# Editing a minibinder against a bacterial deaminase

A loop proline, flanked by an arginine and an asparagine, offered a rigid nonpolar foothold at this site on bacterial diaminohydroxyphosphoribosylaminopyrimidine deaminase, an enzyme of riboflavin biosynthesis. No experiment backs the structures or binding outcomes here; all are predictions.

Target sequence: MPILPSNSDFMQRALTEGRRALPACRPNPPVGCVLVRGHEVISLGHTQPPGQPHAEAMALAGLSGSAEGVTAYVTLEPCSFHGRTPSCAQALVERGVTRVFVGMLDPDPRNAGAGVRMLRQAGVEVIVGLLAEDVSRDLRTYLLEEV

Starting minibinder: SRERRRLVRELKEEARELLRLVERVEDADPEVLEMARSMLEEIIRTGRKPYMVVDVINDLLESGRVSEALRREIERQIERVNRAYERLIELYER

In silico complex, binder last:
């Protein structure tokens, strides 16, 4: 019996946090993000109403100082592009996040793995697929992946 | 279903109107405009709304030259697209 939360437990926390985005985030997907240092959750974020911060940005805003030693658990792949402000993937890099668990890749061909590549190119360890089926179940309707 | 097809048609109509308005933004960064156009065309073609479309349109409005009247038209039309897509999501959740 493990005394400490597992990576899956933290991703489940990210799923639960994402569900708190509903209904206000509609029609955007209810993405959740959990930031962990050591074995403790130190910040949470979820999709805000359209045009407002994404889950990762909300979680990072709740963290003071450097994100060194922080592991991020995010249900949907961080975005890799943006016009005038850093993308979520770039923001995670700039804050110094050490490791990222991603529930599922963004099916949008404009991102589709580019967020993961940006993180990895910056030296961030990225693991994809943690709780992927559960994550997909929560998000696919908003991404219309059933076709 | 008949209801799904009606909601998809309504979404596409709202997206066509948004595209028409977005094309009227002057002096925009060409790459941002092309991305906004591509995302709106995807909605029109498939009925799928890219997650980032509002973010990209907001970037377009900030990079381009737009009257207060056109900005308000675009913002209102964004809400119409979002409401139309929300109705479709609600149907899928039933």

Initially, binder helix 4 lay against that proline, P27, and target R26, Y142 and L144. Helix 2 faced target F81 and R110, while helix 3 met target H54 and the C79–G83 loop. A script made each variant from the best design so far, called the reference.

## 1. E62T

For the binder carrying E62T, predicted association was on par with the reference. On helix 3, E62 had no stable partner, whereas threonine rested against target R84. Binder Y51 meanwhile lost contact with target N28. The edit was not kept.

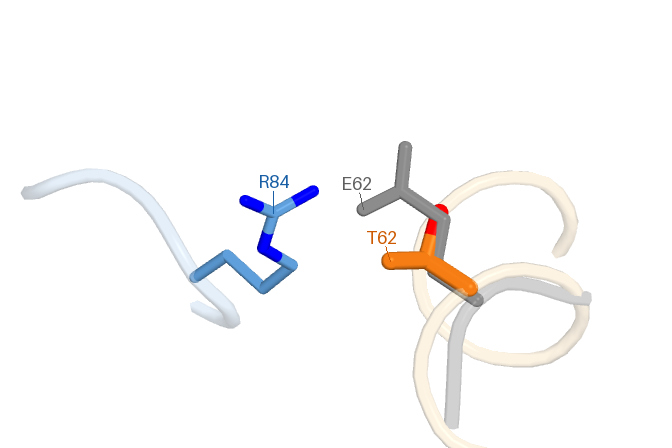
E62T beside target R84, with the old side chain gray, the new one orange and target residues blue. These views use one predicted model apiece and draw its polar contacts as dashes; only those that persist from model to model count as bonds in the text.

## 2. R65Y

With R65Y present, the binder's modelled hold stayed about the same. Neither side chain engaged the target steadily from this loop position, and binder D59 lost its hydrogen bond to target H82 without evident cost. The reference stood.

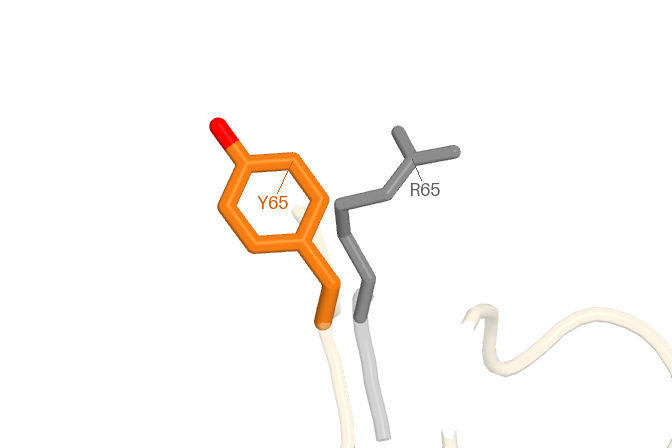
R65Y, with no target residue near enough to draw.

## 3. E42K and E93D

In silico, the E42K/E93D variant's affinity declined sharply. In the reference, E42 on helix 2 formed a salt bridge with target R110, while E93 on helix 4 paired with target R26 and hydrogen-bonded to Y142. The variant had no reliable pose and was dropped. Charge reversal beside R110 or aspartate's shorter reach could have been responsible.

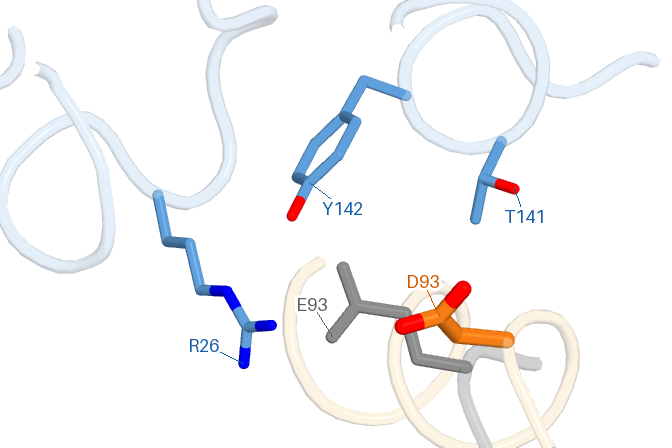
E93D with target R26, T141 and Y142.

## 4. V32I and Y51I

All told, the V32I/Y51I variant was predicted to bind more strongly, and it became the reference. Position 32 on helix 2 made no persistent contact before or after. Binder loop residue Y51 had touched target N28, P29, H54 and L76; isoleucine retained only P29. A smaller side chain may have fitted more comfortably, but the contacts did not explain the gain, and neither edit was tested alone.

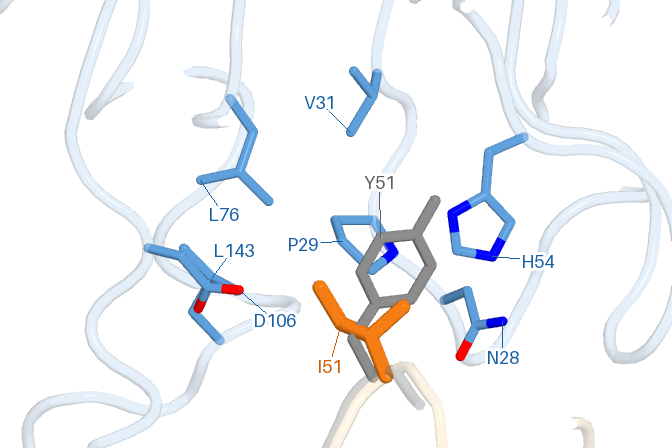
Y51I with nearby target residues including N28, P29, H54 and L76.

## 5. M35W and K49G

For the binder carrying M35W and K49G, computed association was strongly disfavored. M35 on helix 2 had only grazed target R110, whereas binder loop residue K49 lay against target P27 and hydrogen-bonded to N28. Glycine's lack of a side chain or tryptophan's bulk may have disrupted the fit. The variant could not be placed with confidence and was discarded.

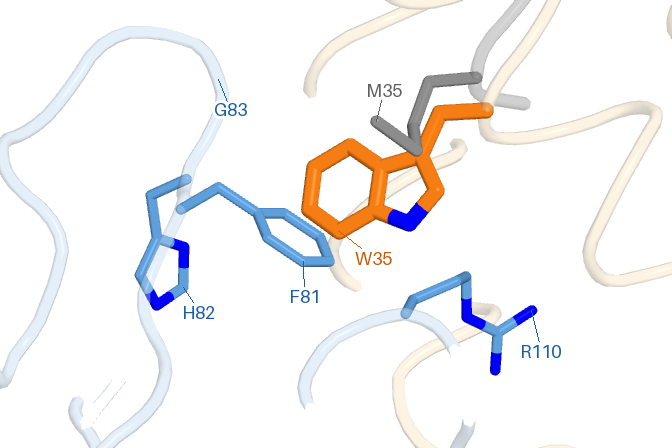
M35W with target F81, H82, G83 and R110.

## 6. E90D

Once E90D was present, the binder's predicted hold tightened. On helix 4, glutamate had merely brushed target R26, but aspartate formed a salt bridge with it. The shorter side chain probably positioned the same charge better. The edit was carried forward.

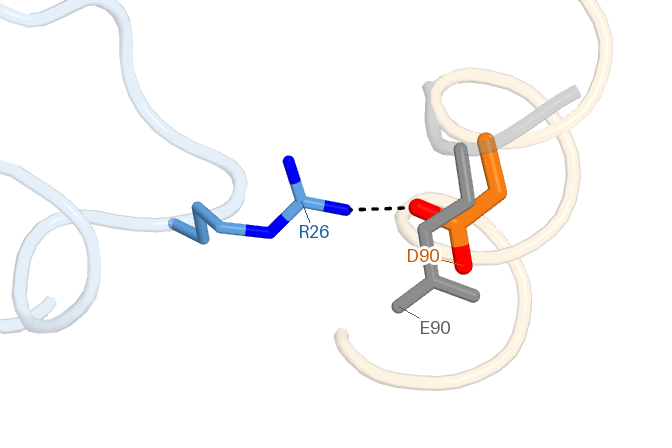
E90D with target R26.

## 7. D59H and N82V

In silico, the D59H/N82V variant's affinity fell far below the reference. D59 on helix 3 had hydrogen-bonded to target H82 and the backbone of G83 and R84; histidine simply leaned on G83. On helix 4, valine preserved N82's contact with target P27. The lost hydrogen bonds seemed the likelier cause, and neither edit was kept.

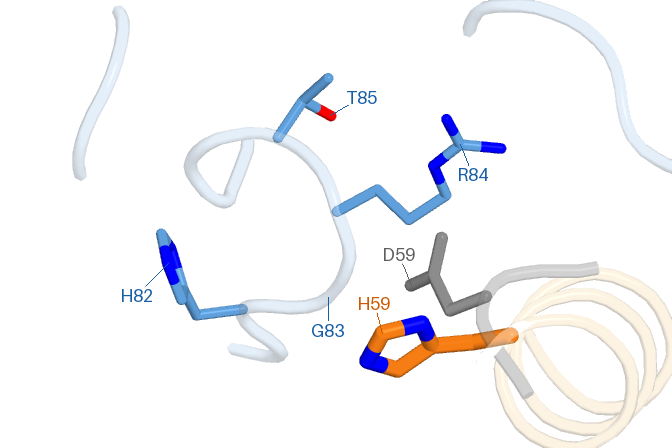
D59H with target H82, G83, R84 and T85.

## 8. G47A and D59A

Overall, the G47A/D59A variant was predicted to bind more weakly. Binder loop residue A47 settled against target V147, which glycine had hardly reached. A59 touched target F81 but gave up aspartate's hydrogen bonds. The added nonpolar contacts apparently could not compensate, and the reference remained.

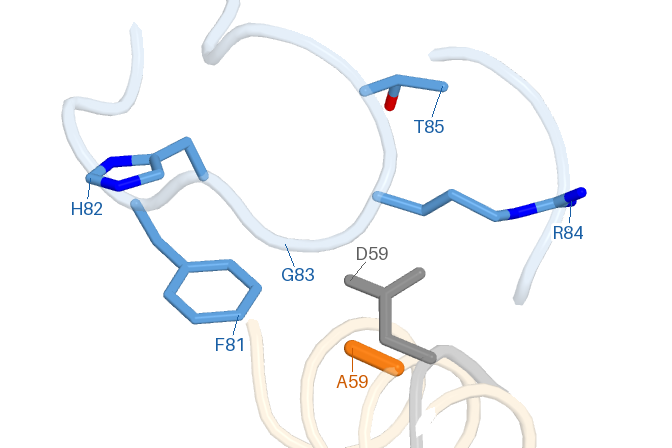
D59A with target F81 through T85.

## 9. E13R

For the binder carrying E13R, modelled association roughly matched the reference. This helix 1 position had no lasting target contact with either charge, which probably explained the indifference. The edit was left behind.

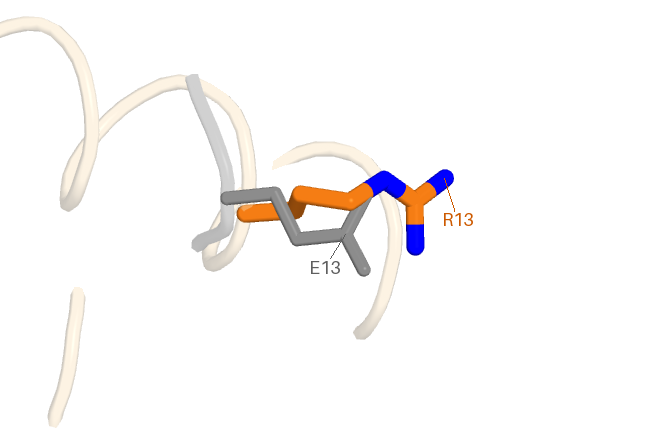
E13R, with no target residue within drawing range.

## 10. T46V and I89D

With T46V and I89D present, the binder's predicted hold loosened greatly. T46 on helix 2 had only skimmed target V147, but I89 on helix 4 sat against target P27 and Y142. Burying a charge on those rings would probably be costly, although no dependable pose emerged to support that reading. Both edits were dropped.

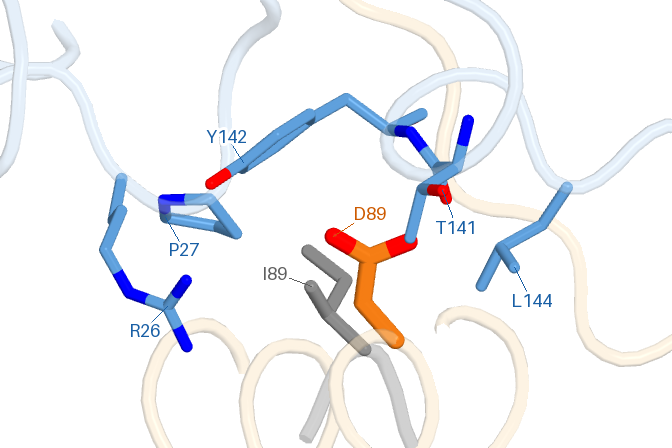
I89D, overlaid on the earlier design's pose, with target R26, P27, T141, Y142 and L144.

## 11. S63I and E93H

In silico, the S63I/E93H variant's affinity declined. Position 63 on helix 3 touched target R84 with either side chain. H93 hydrogen-bonded to target T141 and contacted Y142, but lacked glutamate's salt bridge to R26 and hydrogen bond to Y142. Those losses may have outweighed the gains, and the pair was not retained.

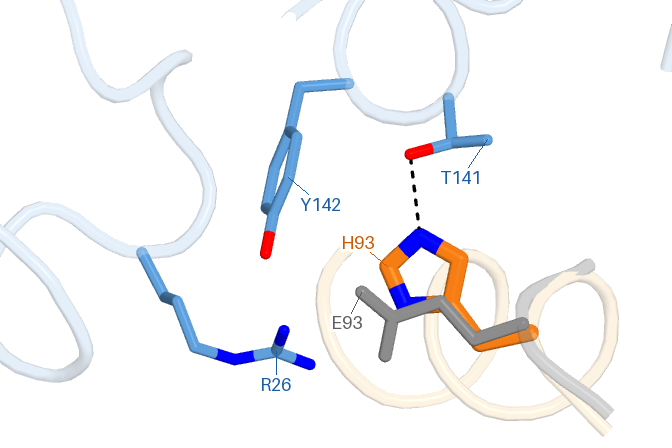
E93H with target R26, T141 and Y142.

## 12. K49V and D55N

All told, the K49V/D55N variant was predicted to bind far more weakly. Valine lost lysine's contacts with target P27 and N28. On helix 3, N55 hydrogen-bonded to the backbone of target G51 and Q52, replacing D55's bond to target H54. Either change could have unsettled the interface, and neither was kept.

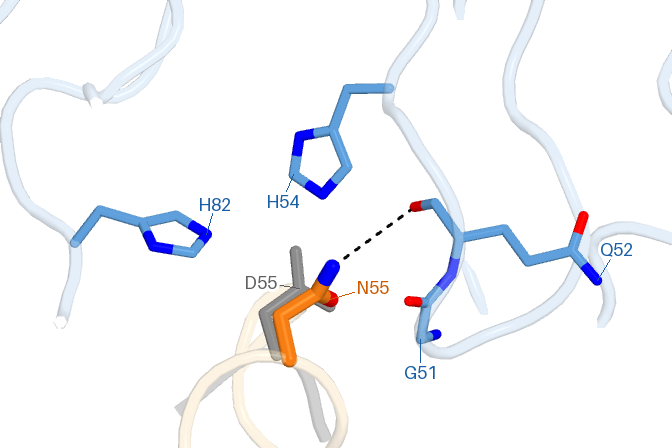
D55N with target G51, Q52, H54 and H82.

## 13. Y85W

For the binder carrying Y85W, predicted association was heavily disfavored. Y85 on helix 4 had spanned target P27 and L144. Tryptophan kept only P27, and binder K49 and E86 both lost their packing against that proline. The larger ring probably disturbed a closely fitted cluster. The edit was rejected.

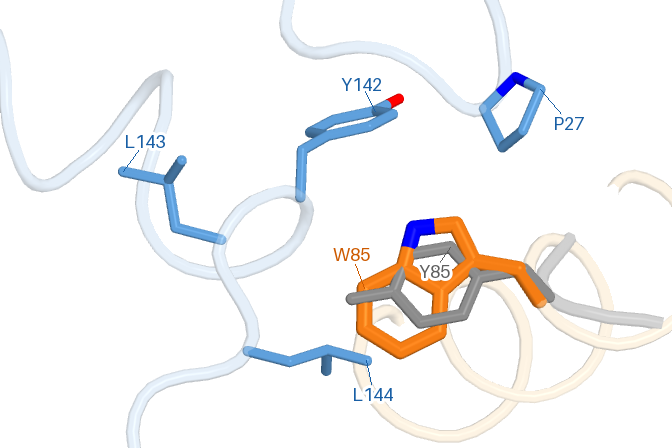
Y85W with target P27, Y142, L143 and L144.

## 14. E86P and Y92F

With E86P and Y92F in helix 4, the binder's modelled hold loosened. P86 still met target R26 and P27. F92 contacted target T141, L144 and V147 but lost tyrosine's hydrogen bond to the E146 backbone. Binder E93 also lost its salt bridge to target R26, perhaps because proline strained the helix. The reference was unchanged.

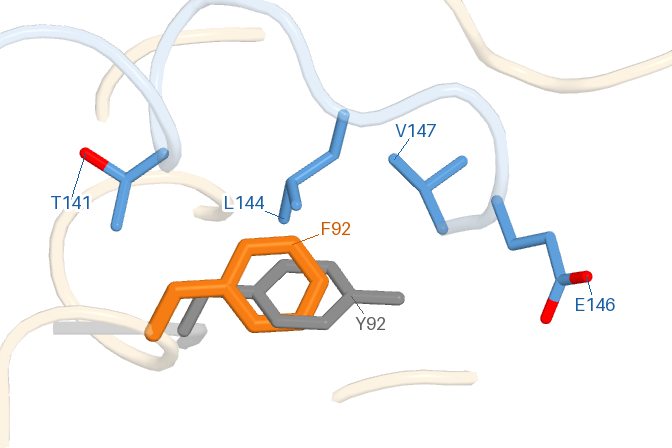
Y92F with target T141, L144, E146 and V147.

## 15. M39D

In silico, the M39D variant's affinity was on par with the reference. On helix 2, methionine's packing against target F81 and R110 gave way to a salt bridge with R110, while binder E42 lost its own bridge to that arginine. The exchange appeared roughly even and was not adopted.

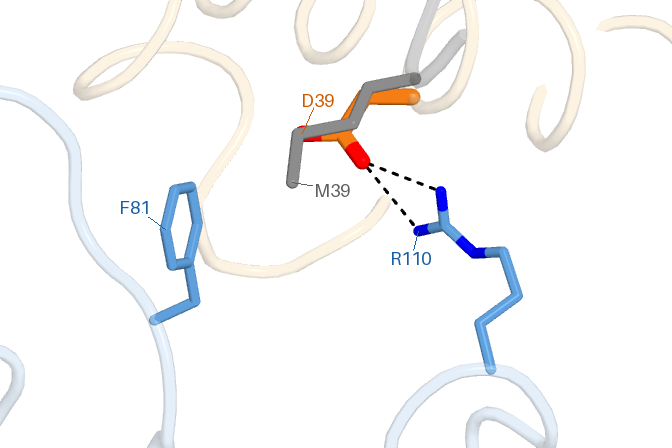
M39D with target F81 and R110.

## 16. D59N

On balance, the D59N variant was computed to bind much more weakly. Asparagine scarcely reached target G83 and made none of aspartate's hydrogen bonds to that loop. Because the two side chains are similar in size, this single edit suggested a need for the carboxylate, a strong acceptor for backbone NH groups. Binder D59 stayed.

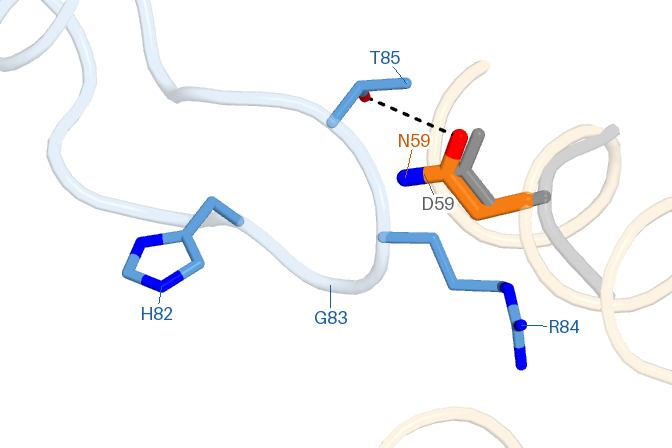
D59N with target H82, G83, R84 and T85.

## 17. K49R and Y92A

For the binder carrying K49R and Y92A, predicted association was favored over the reference, and both edits were kept. Arginine preserved lysine's contacts with target P27 and N28. Alanine touched target T141 in place of tyrosine's contacts with L144 and E146, and binder Y85 gained a hydrogen bond to the target Y142 backbone. Helix 4 may have seated better, but neither edit could be credited alone.

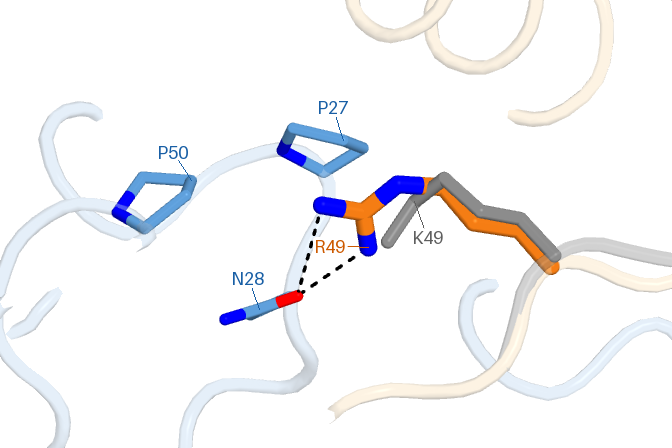
K49R with target P27, N28 and P50.

## 18. M52I

With M52I present, the binder's expected hold was essentially unchanged. On helix 3, isoleucine kept methionine's contact with target F81 but not H54, suggesting that the latter was dispensable from this position. The edit was not carried forward.

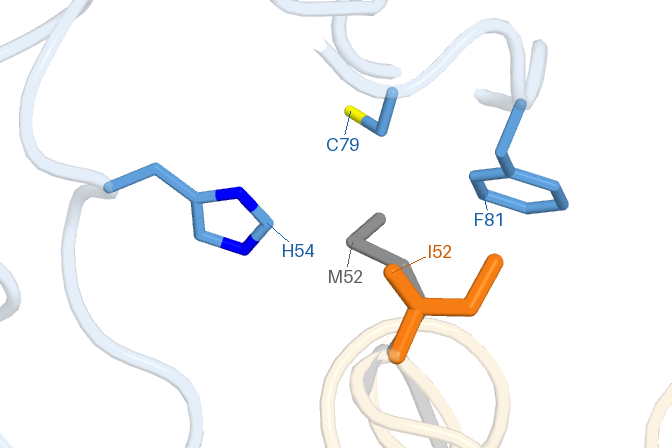
M52I with target H54, C79 and F81.

## The final design and the target's preferences

Variant 17 was the overall best, combining V32I, K49R, Y51I, E90D and Y92A. It was predicted to bind far better than the start, with a confidently modelled interface.

Final sequence: SRERRRLVRELKEEARELLRLVERVEDADPEILEMARSMLEEIIRTGRRPIMVVDVINDLLESGRVSEALRREIERQIERVNRAYERLIDLAER

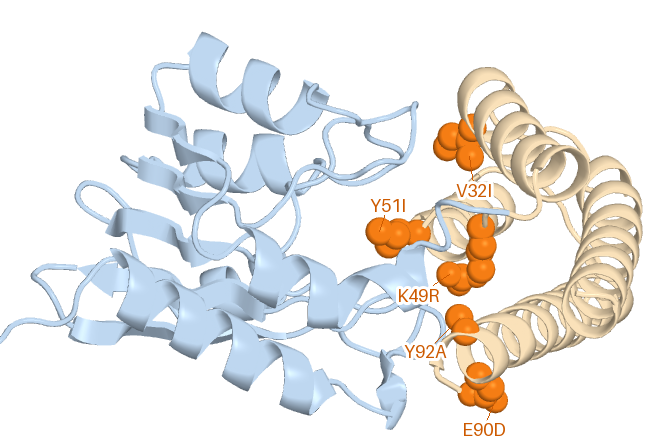
The final complex, with the target pale blue, the binder pale orange and side chains that differ from the start as orange spheres.

The predictions favored a close fit around target P27: tyrosine rather than tryptophan at binder position 85, a nonpolar side chain at 89, and a long, basic hydrogen-bond donor at 49 reaching target N28. They also favored well-placed acids, with binder D59 against the backbone around target R84, and binder D90 and E93 paired with target R26. Single edits supported the choices at 59, 85 and 90. The others, like the smaller side chains at 51 and 92, rested on paired edits.

Binder positions 13, 39, 52, 62 and 65 tolerated the substitutions tried. The predictions argued most clearly against neutralizing binder D59 or enlarging Y85. Less directly, they discouraged a charge at 89, a short side chain at 49, proline within helix 4, and replacing the binder's acids at 42, 55 or 93.